# Designing a minibinder against a TonB C-terminal domain-containing protein

This site posed a mixed chemical problem: exposed hydrophobic side chains on a sheet lay between an arginine-rich helix and an aromatic loop. The target was a TonB C-terminal domain-containing protein from Enterobacteriaceae, and the 70-residue binder met it with two helices and a tail.

Target sequence: MKKTLPLVCAVLISNVAFAIENKEEISPVRISCPFPYYPAYAMANKISGIVTYFATVNEKGEVTSVATTGTEIFFRETRSAIRKCKFEPGRPGIARGTIRFRPSQP

Starting binder: LSSKELSAMEKIVIPMLYEAESQEGGKESPEARTLMAILIALAKEQDKVDREEDQANGPAPKGSRAKPNQ

Backbone model:
């Protein structure tokens, strides 16, 4: 049986060379992040989950893009919050982390 | 590409990235660096789509102000 892997590779070929400049040893240093909002639908239905994120941090310590995987209902709020994080200037790279969403409301 | 399609691609790429990083060479391997570059490109496109959604919704109330601080 054959796998349908071509879809992944074909999407963004033109961007690959530009992003390869990221250095593994450079880890952005987080200064502060706001809490993500809990999605109203998830809170009302007591849905919990985990989101793993990959944040691109520029030279100014600003987040320029965020990728997410995990529990989809939380992706948009995770991206929104992580984009507002502040990182130490001068240490660009990819910041990785997780956010656990747990409803604690009665 | 839609936000749903981009998320589906990220869901595929991230496990491949982890697998490549587990190999000899780790995060410095050519495969791991290539997959990270792809993931970053997907993330940039996702940011663009999010901005377009925000602009399309305009000043409409987003009820997403569920930041109660309890």
């Amino acid at each position: 049986m054959k796998k349908t892997l071509p879809l992944v590779c074909a999407v963004l070929i033109s961007n690959v060379a530009f992003a390869i400049e990221n250095k593994e040893e450079i880890s952005p240093v987080r200064i502060s992040c706001p809490f993500p909002y809990y999605p109203a639908y998830a809170m009302a239905n007591k849905i919990s989950g985990i989101v793993t994120y990959f944040a691109t941090v520029n030279e100014k310590g600003e987040v320029t893009s965020v990728a997410t995987t995990g529990t989809e209902i939380f992706f948009r709020e995770t991206r929104s919050a992580i984009r507002k994080c502040k990182f130490e200037p001068g240490r660009p790279g990819i910041a990785r982390g997780t956010i656990r969403f747990r409803p604690s409301q009665p | 590409l839609s936000s749903k399609e981009l998320s589906a691609m990220e869901k595929i790429v991230i496990p491949m990235l982890y697998e490549a990083e587990s190999q000899e060479g780790g995060k410095e391997s050519p495969e791991a660096r290539t997959l990270m570059a792809i993931l970053i490109a997907l993330a940039k496109e996702q940011d663009k789509v999010d901005r377009e959604e925000d602009q399309a919704n305009g000043p409409a109330p987003k009820g997403s102000r569920a930041k109660p601080n309890q």

All structures and outcomes here were computed, and none was confirmed by experiment. Each variant applied several swaps to the reference, meaning the best binder so far.

1. K27R+E28Q+I40V changed binder Lys27 and Glu28, loop residues near the like charges of target Arg96 and Glu24, and Ile40, which touched target Ile94. The prediction flagged an affinity gain, and this variant became the reference. Arg27 rested against target Arg96, Gln28 had no steady partner, and Val40 only grazed the sheet. Relieving repulsion at position 28 may have helped, though no swap was isolated.

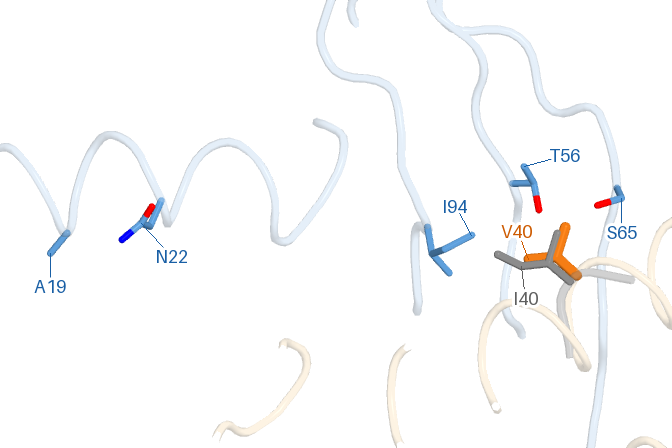
I40V near target Thr56, Ser65 and Ile94, with the old side chain gray, the new one orange and target residues blue. These views use one predicted model apiece and draw its polar contacts as dashes; the text follows the consensus of the predictions, so the two can differ.

2. L17F+A43R+D50P replaced binder Leu17 on target Phe54, Ala43 against target Ser65 to Ala67, and Asp50, salt-bridged to target Arg76, Arg79 and Arg83. Compared with the reference, the variant showed a large loss of predicted affinity. It could not be placed reliably; crowding by arginine and a helix-breaking proline in place of an acid were plausible causes.

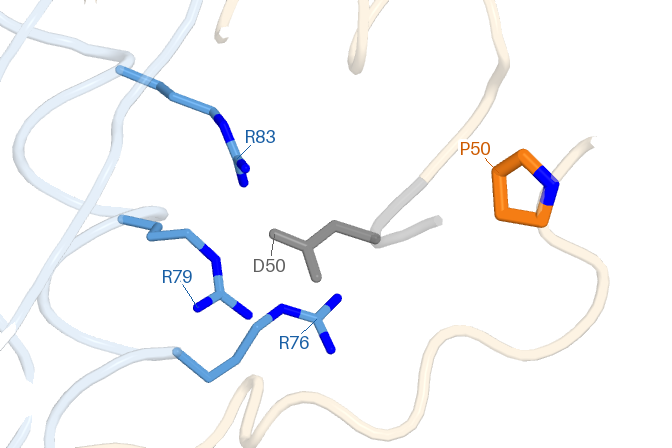
D50P, laid onto the reference pose, beside target Arg76, Arg79 and Arg83.

3. V40I+D54L+R65Y altered binder Val40, grazing the sheet, Asp54, paired with target Arg76, and tail residue Arg65, hydrogen-bonded to target Tyr37. On this prediction, binding would be weaker. Ile40 regained target Ile94, but Tyr65 only brushed the aromatic loop, and target Arg76 lost its bridges to binder positions 50 and 54. The polar losses probably outweighed the added packing.

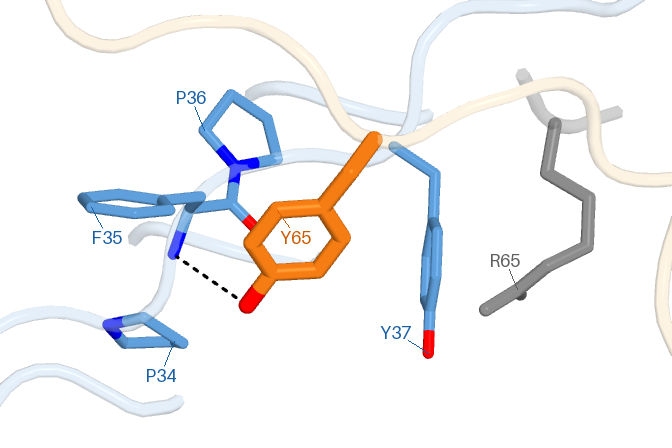
R65Y beside target Phe35, Pro36 and Tyr37.

4. S7R+L39I+Q46M+S64P changed binder Ser7 on target Phe75, Leu39 on target Phe54 and Ala67, Gln46 on target Arg79, and Ser64 beside the aromatic loop. The predicted outcome was a large loss of affinity. Arg7 paired with target Glu72 and Pro64 made a backbone hydrogen bond to target Tyr38, but Ile39 left target Phe54 and binder Glu10 lost its strand contacts. A looser fit on the sheet may have dominated.

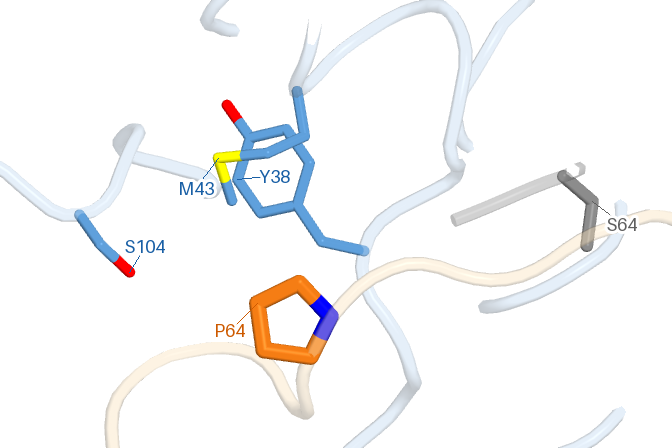
S64P near target Tyr38 and Met43.

5. E10T+I14V+L39M replaced binder Glu10, hydrogen-bonded to the backbone of target Thr68, and Ile14 and Leu39, both on target Phe54. The prediction flagged little change in affinity, and the reference stayed. The pose shifted and Thr10 lost that bond, while Val14 and Met39 still covered target Phe54, suggesting some latitude in hydrophobic shape.

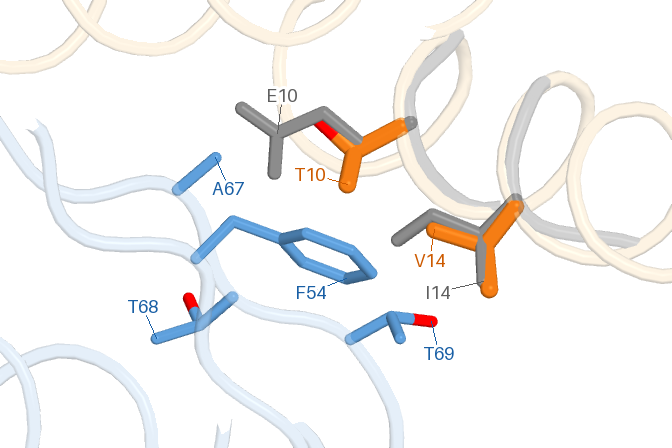
I14V+E10T near target Phe54, Ala67, Thr68 and Thr69.

6. E10V+A43G+E53L altered binder Glu10 and Ala43, both against target Ala67, and Glu53, paired with target Arg76. Relative to the reference, predicted affinity fell. Val10 lay on the strand, but Gly43 and Leu53 scarcely reached their partners, and binder Leu17 and Tyr18 shifted off target Phe54. Glycine may have removed useful packing and made the second helix less stable.

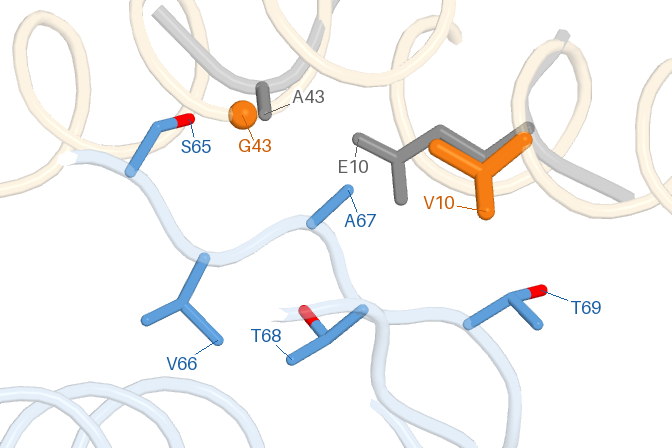
E10V+A43G along target Ser65 to Thr69.

7. S7L+E21Q+D47P+R65Q changed binder Ser7 on target Phe75, Glu21 and Asp47, bridged to target Arg96 and Arg83 respectively, and Arg65 on target Tyr37. As modelled, binding would be much weaker. No dependable pose emerged. Removing both acids probably cost attraction, and proline, which lacks a backbone NH, could have disrupted the second helix.

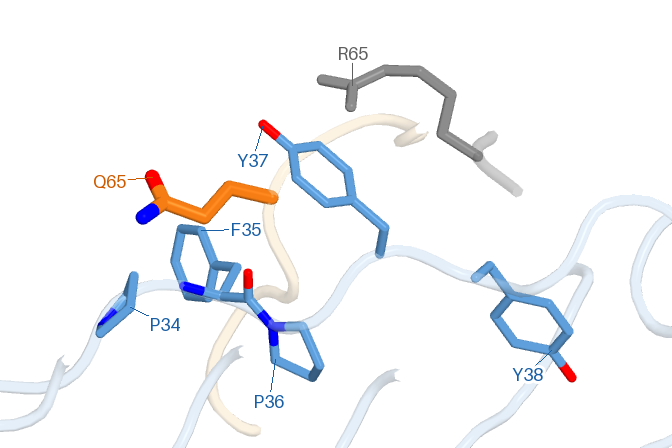
R65Q, laid onto the reference pose, near target Pro36, Tyr37 and Tyr38.

8. E10R+M36R+A43L+P68E replaced binder Glu10 and Ala43 on the strand, Met36 on target Phe54 and Ile94, and Pro68 on target Phe35 to Tyr37. The computed result was a steep drop in affinity. Arg10 kept the backbone bond, but Arg36 and Glu68 lost packing, and Leu43 reached target Phe54 in a shifted pose. Bulk at position 43 and charge on the hydrophobic patch were both suspects.

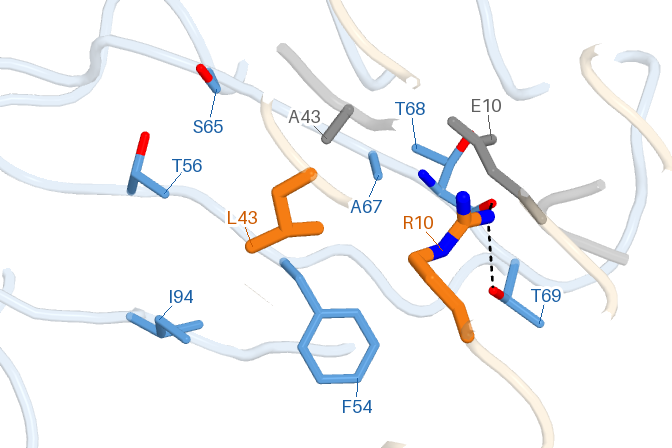
A43L+E10R near target Phe54, Ala67, Thr68 and Ile94.

9. E10K+E21K+M36R+S64A altered binder Glu10 at target Thr68, Glu21 at target Arg96, Met36 on the hydrophobic patch and the lightly engaged Ser64. The prediction flagged a large affinity loss. The binder's placement was uncertain, but Lys21 would presumably repel target Arg96, and Arg36 would be costly to bury.

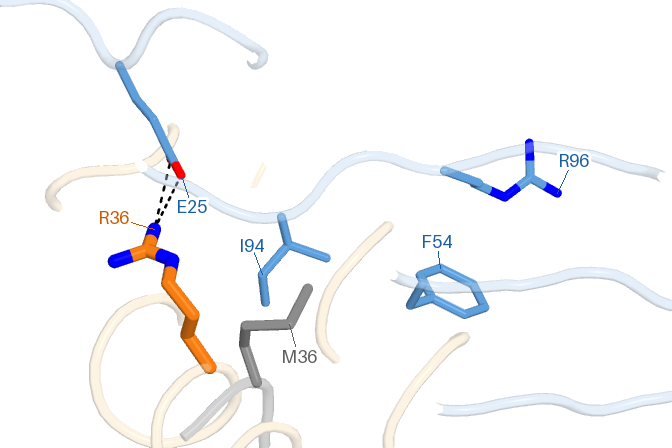
M36R near target Phe54, Ile94 and Arg96.

10. E10A+E21Y+A66V+P68E changed binder Glu10 at target Thr68, Glu21 at target Arg96, Ala66, backbone-bonded to target Tyr38, and Pro68 on the aromatic loop. Against the reference, the variant showed far lower predicted affinity. Ala10 and Tyr21 made little or no contact, Val66 bonded to target Pro36 instead, and Glu68 kept only target Phe35. The rearranged tail apparently could not offset the lost polar contacts.

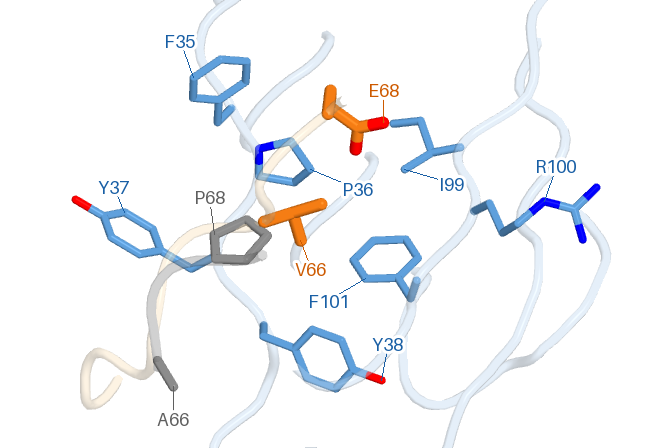
A66V+P68E near target Phe35, Pro36, Tyr38 and Phe101.

11. R27K+A43L+R65W replaced binder Arg27 on target Arg96, Ala43 against the strand and Arg65 on target Tyr37. On this prediction, binding would be far weaker. Leu43 and Trp65 found aromatic partners, but the pose moved, and binder Ser7 and Glu10 lost their contacts. As in variant 8, leucine may have been too large for alanine's space.

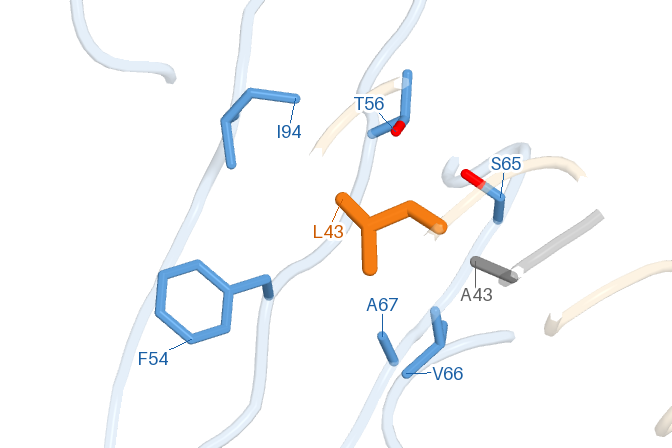
A43L near target Phe54, Val66 and Ala67.

12. E24P+R27K+V40I+D47E altered binder Glu24, which had no steady partner, Arg27 on target Arg96, Val40 over the sheet and Asp47, bridged to target Arg83. The predicted outcome was a loss of affinity. Ile40 regained target Ile94, but Lys27 no longer lay against target Arg96, and Glu47 touched target Arg83 without a salt bridge. The longer acid may have misplaced its charge.

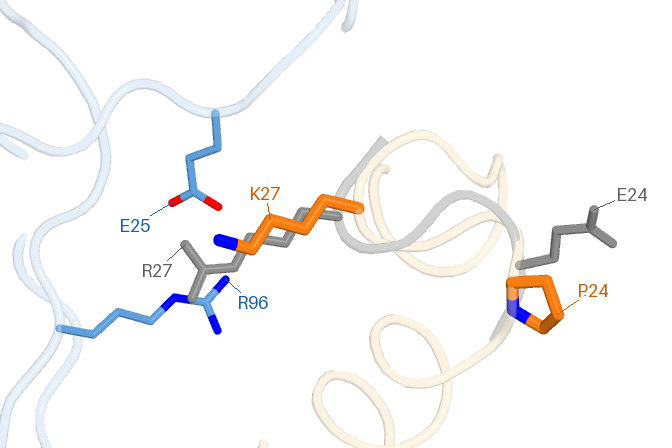
R27K+E24P with target Glu25 and Arg96.

13. E21R+R65S+P68F changed binder Glu21, paired with target Arg96, and Arg65 and Pro68 on the aromatic loop. The calculation flagged a large fall in affinity. Arg21 paired with target Glu25 in a shifted pose, while Ser65 and Phe68 held no steady contact. Charge reversal may have drawn the first helix aside as the tail loosened.

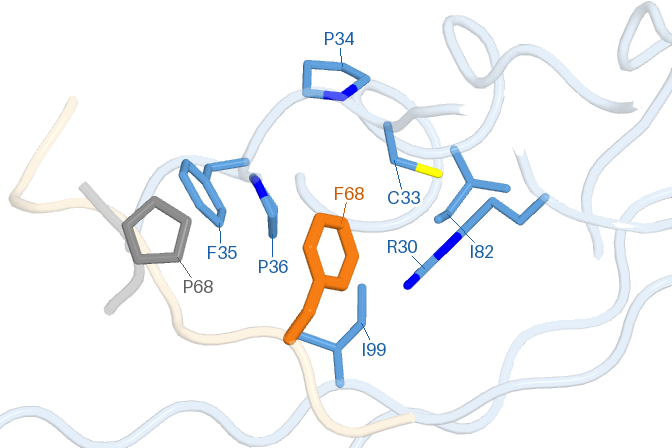
P68F with target Phe35, Pro36 and Ile99.

14. S64P+P68F+N69D replaced binder Ser64 and Pro68 along the aromatic loop, and Asn69, bonded to the backbone of target Pro103. Predicted affinity was about level with the reference, which was retained. Pro64 bonded to target Tyr38 and Phe68 lay on target Phe35, Pro36 and Ile99, while Asp69 lost the bond. These changes may have cancelled, and phenylalanine at position 68 seemed tolerable in this setting.

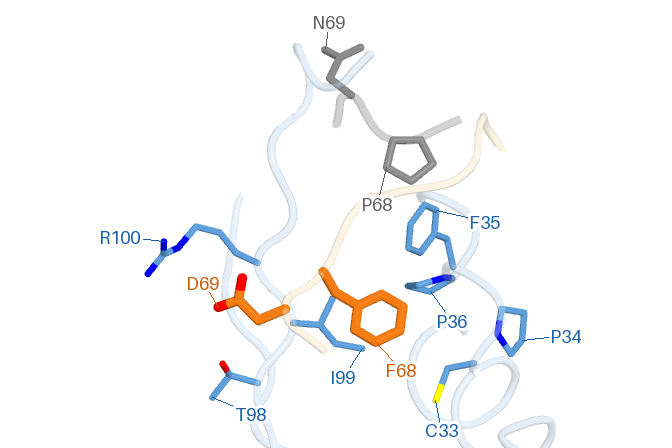
P68F+N69D near target Phe35, Pro36, Thr98 and Ile99.

15. S7A+E10Q+K62A+G63E altered binder Ser7 on target Phe75, Glu10 on target Ala67 and Thr68, the unengaged Lys62, and Gly63, just reaching target Ala40. On this prediction, binding would be stronger, and the variant became the reference. Ala7 and Gln10 preserved the old contacts, Glu63 settled on target Ala40, and binder Gln28 and Asn69 gained contacts with target Glu25 and Arg100. Extending an intact interface probably helped, though no single swap could be credited.

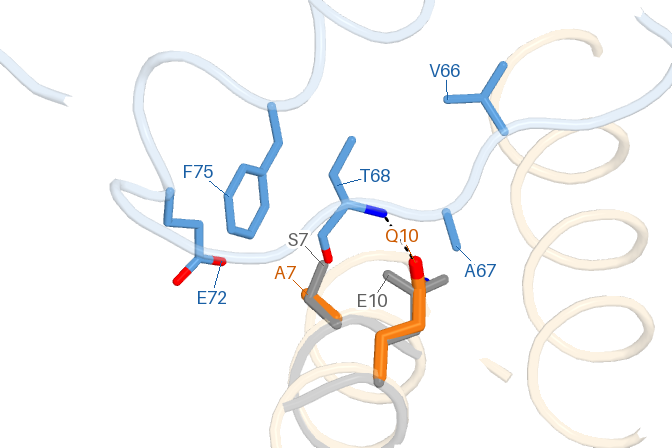
E10Q+S7A near target Ala67, Thr68 and Phe75.

16. M16R+M36I+D50E+K67Q changed binder Met16 and Lys67, neither steadily engaged, Met36 on target Phe54 and Ile94, and Asp50 among the target arginines. The predicted outcome was a large loss of affinity. With no trustworthy pose, contacts could not explain it, though even conservative swaps at positions 36 and 50 might have spoiled the fit.

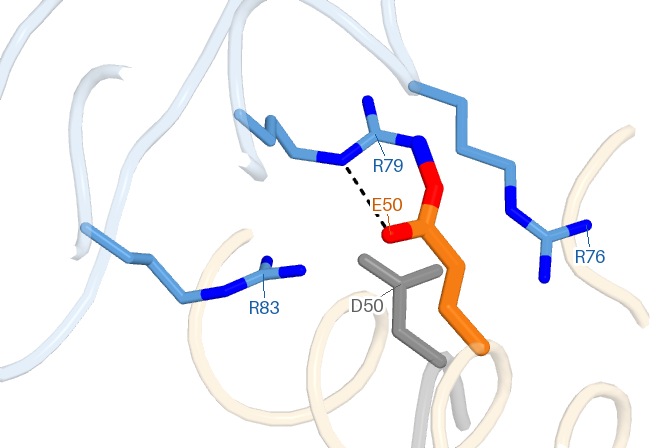
D50E beside target Arg76, Arg79 and Arg83.

17. E53V+R65M+A66H replaced binder Glu53, bridged to target Arg76, and Arg65 and Ala66, on target Tyr37 and Tyr38. The prediction flagged an affinity loss. Met65 kept its partner, His66 had none, and target Arg76 lost its bridges to binder positions 50 and 53. As in variant 3, the acids seemed to work as a network.

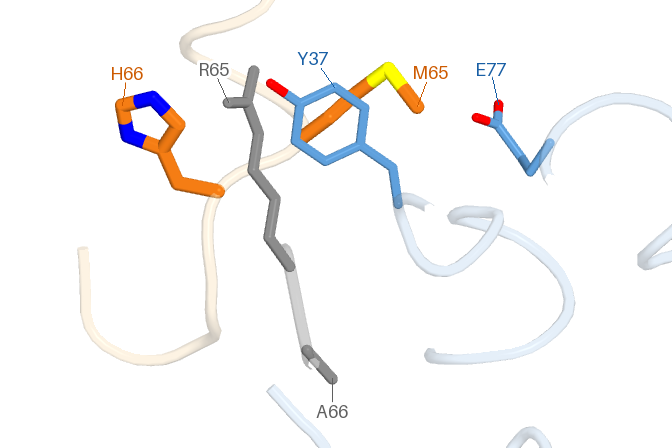
A66H+R65M with target Tyr37 and Glu77.

The best design was variant 15, which carried K27R+E28Q+I40V and S7A+E10Q+K62A+G63E. It was predicted to bind far better than the start, with a confidently modelled interface.

Final binder: LSSKELAAMQKIVIPMLYEAESQEGGRQSPEARTLMAILVALAKEQDKVDREEDQANGPAPAESRAKPNQ

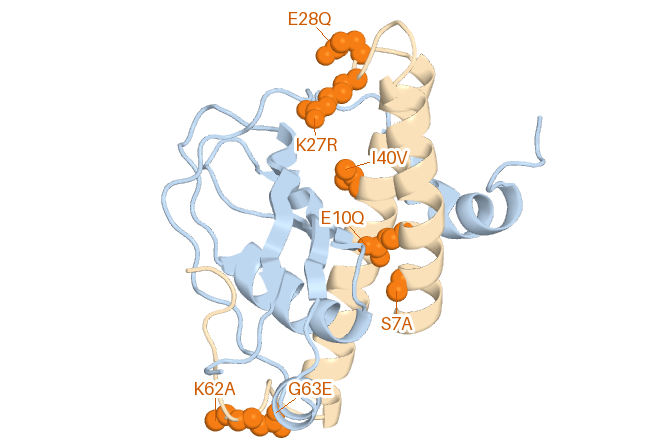
The final complex, with the target pale blue, the binder pale orange and side chains that differ from the start as orange spheres.

The predictions favored hydrophobic side chains at binder positions 14, 17, 18, 36 and 39, covering the patch around target Phe54 and Ile94. They favored alanine at binder position 43 against the strand, a small residue at 7, and glutamine or glutamate at 10 to reach the backbone of target Thr68, although one variant tolerated losing that bond. Around this core they favored acids facing arginines: binder Glu21 for target Arg96, and binder Asp47, Asp50, Glu53 and Asp54 for the target's basic helix. The best design also had Arg27 and a neutral Gln28 in its connecting loop, and Glu63, Arg65 and Ala66 along the target's aromatic loop.

Because swaps always came in groups, the cautions remained inferences. The predictions disfavored proline within the second helix, bulk or glycine at binder position 43, replacing Met36 or Arg65, and removing, lengthening or reversing the acids that met the target's arginines.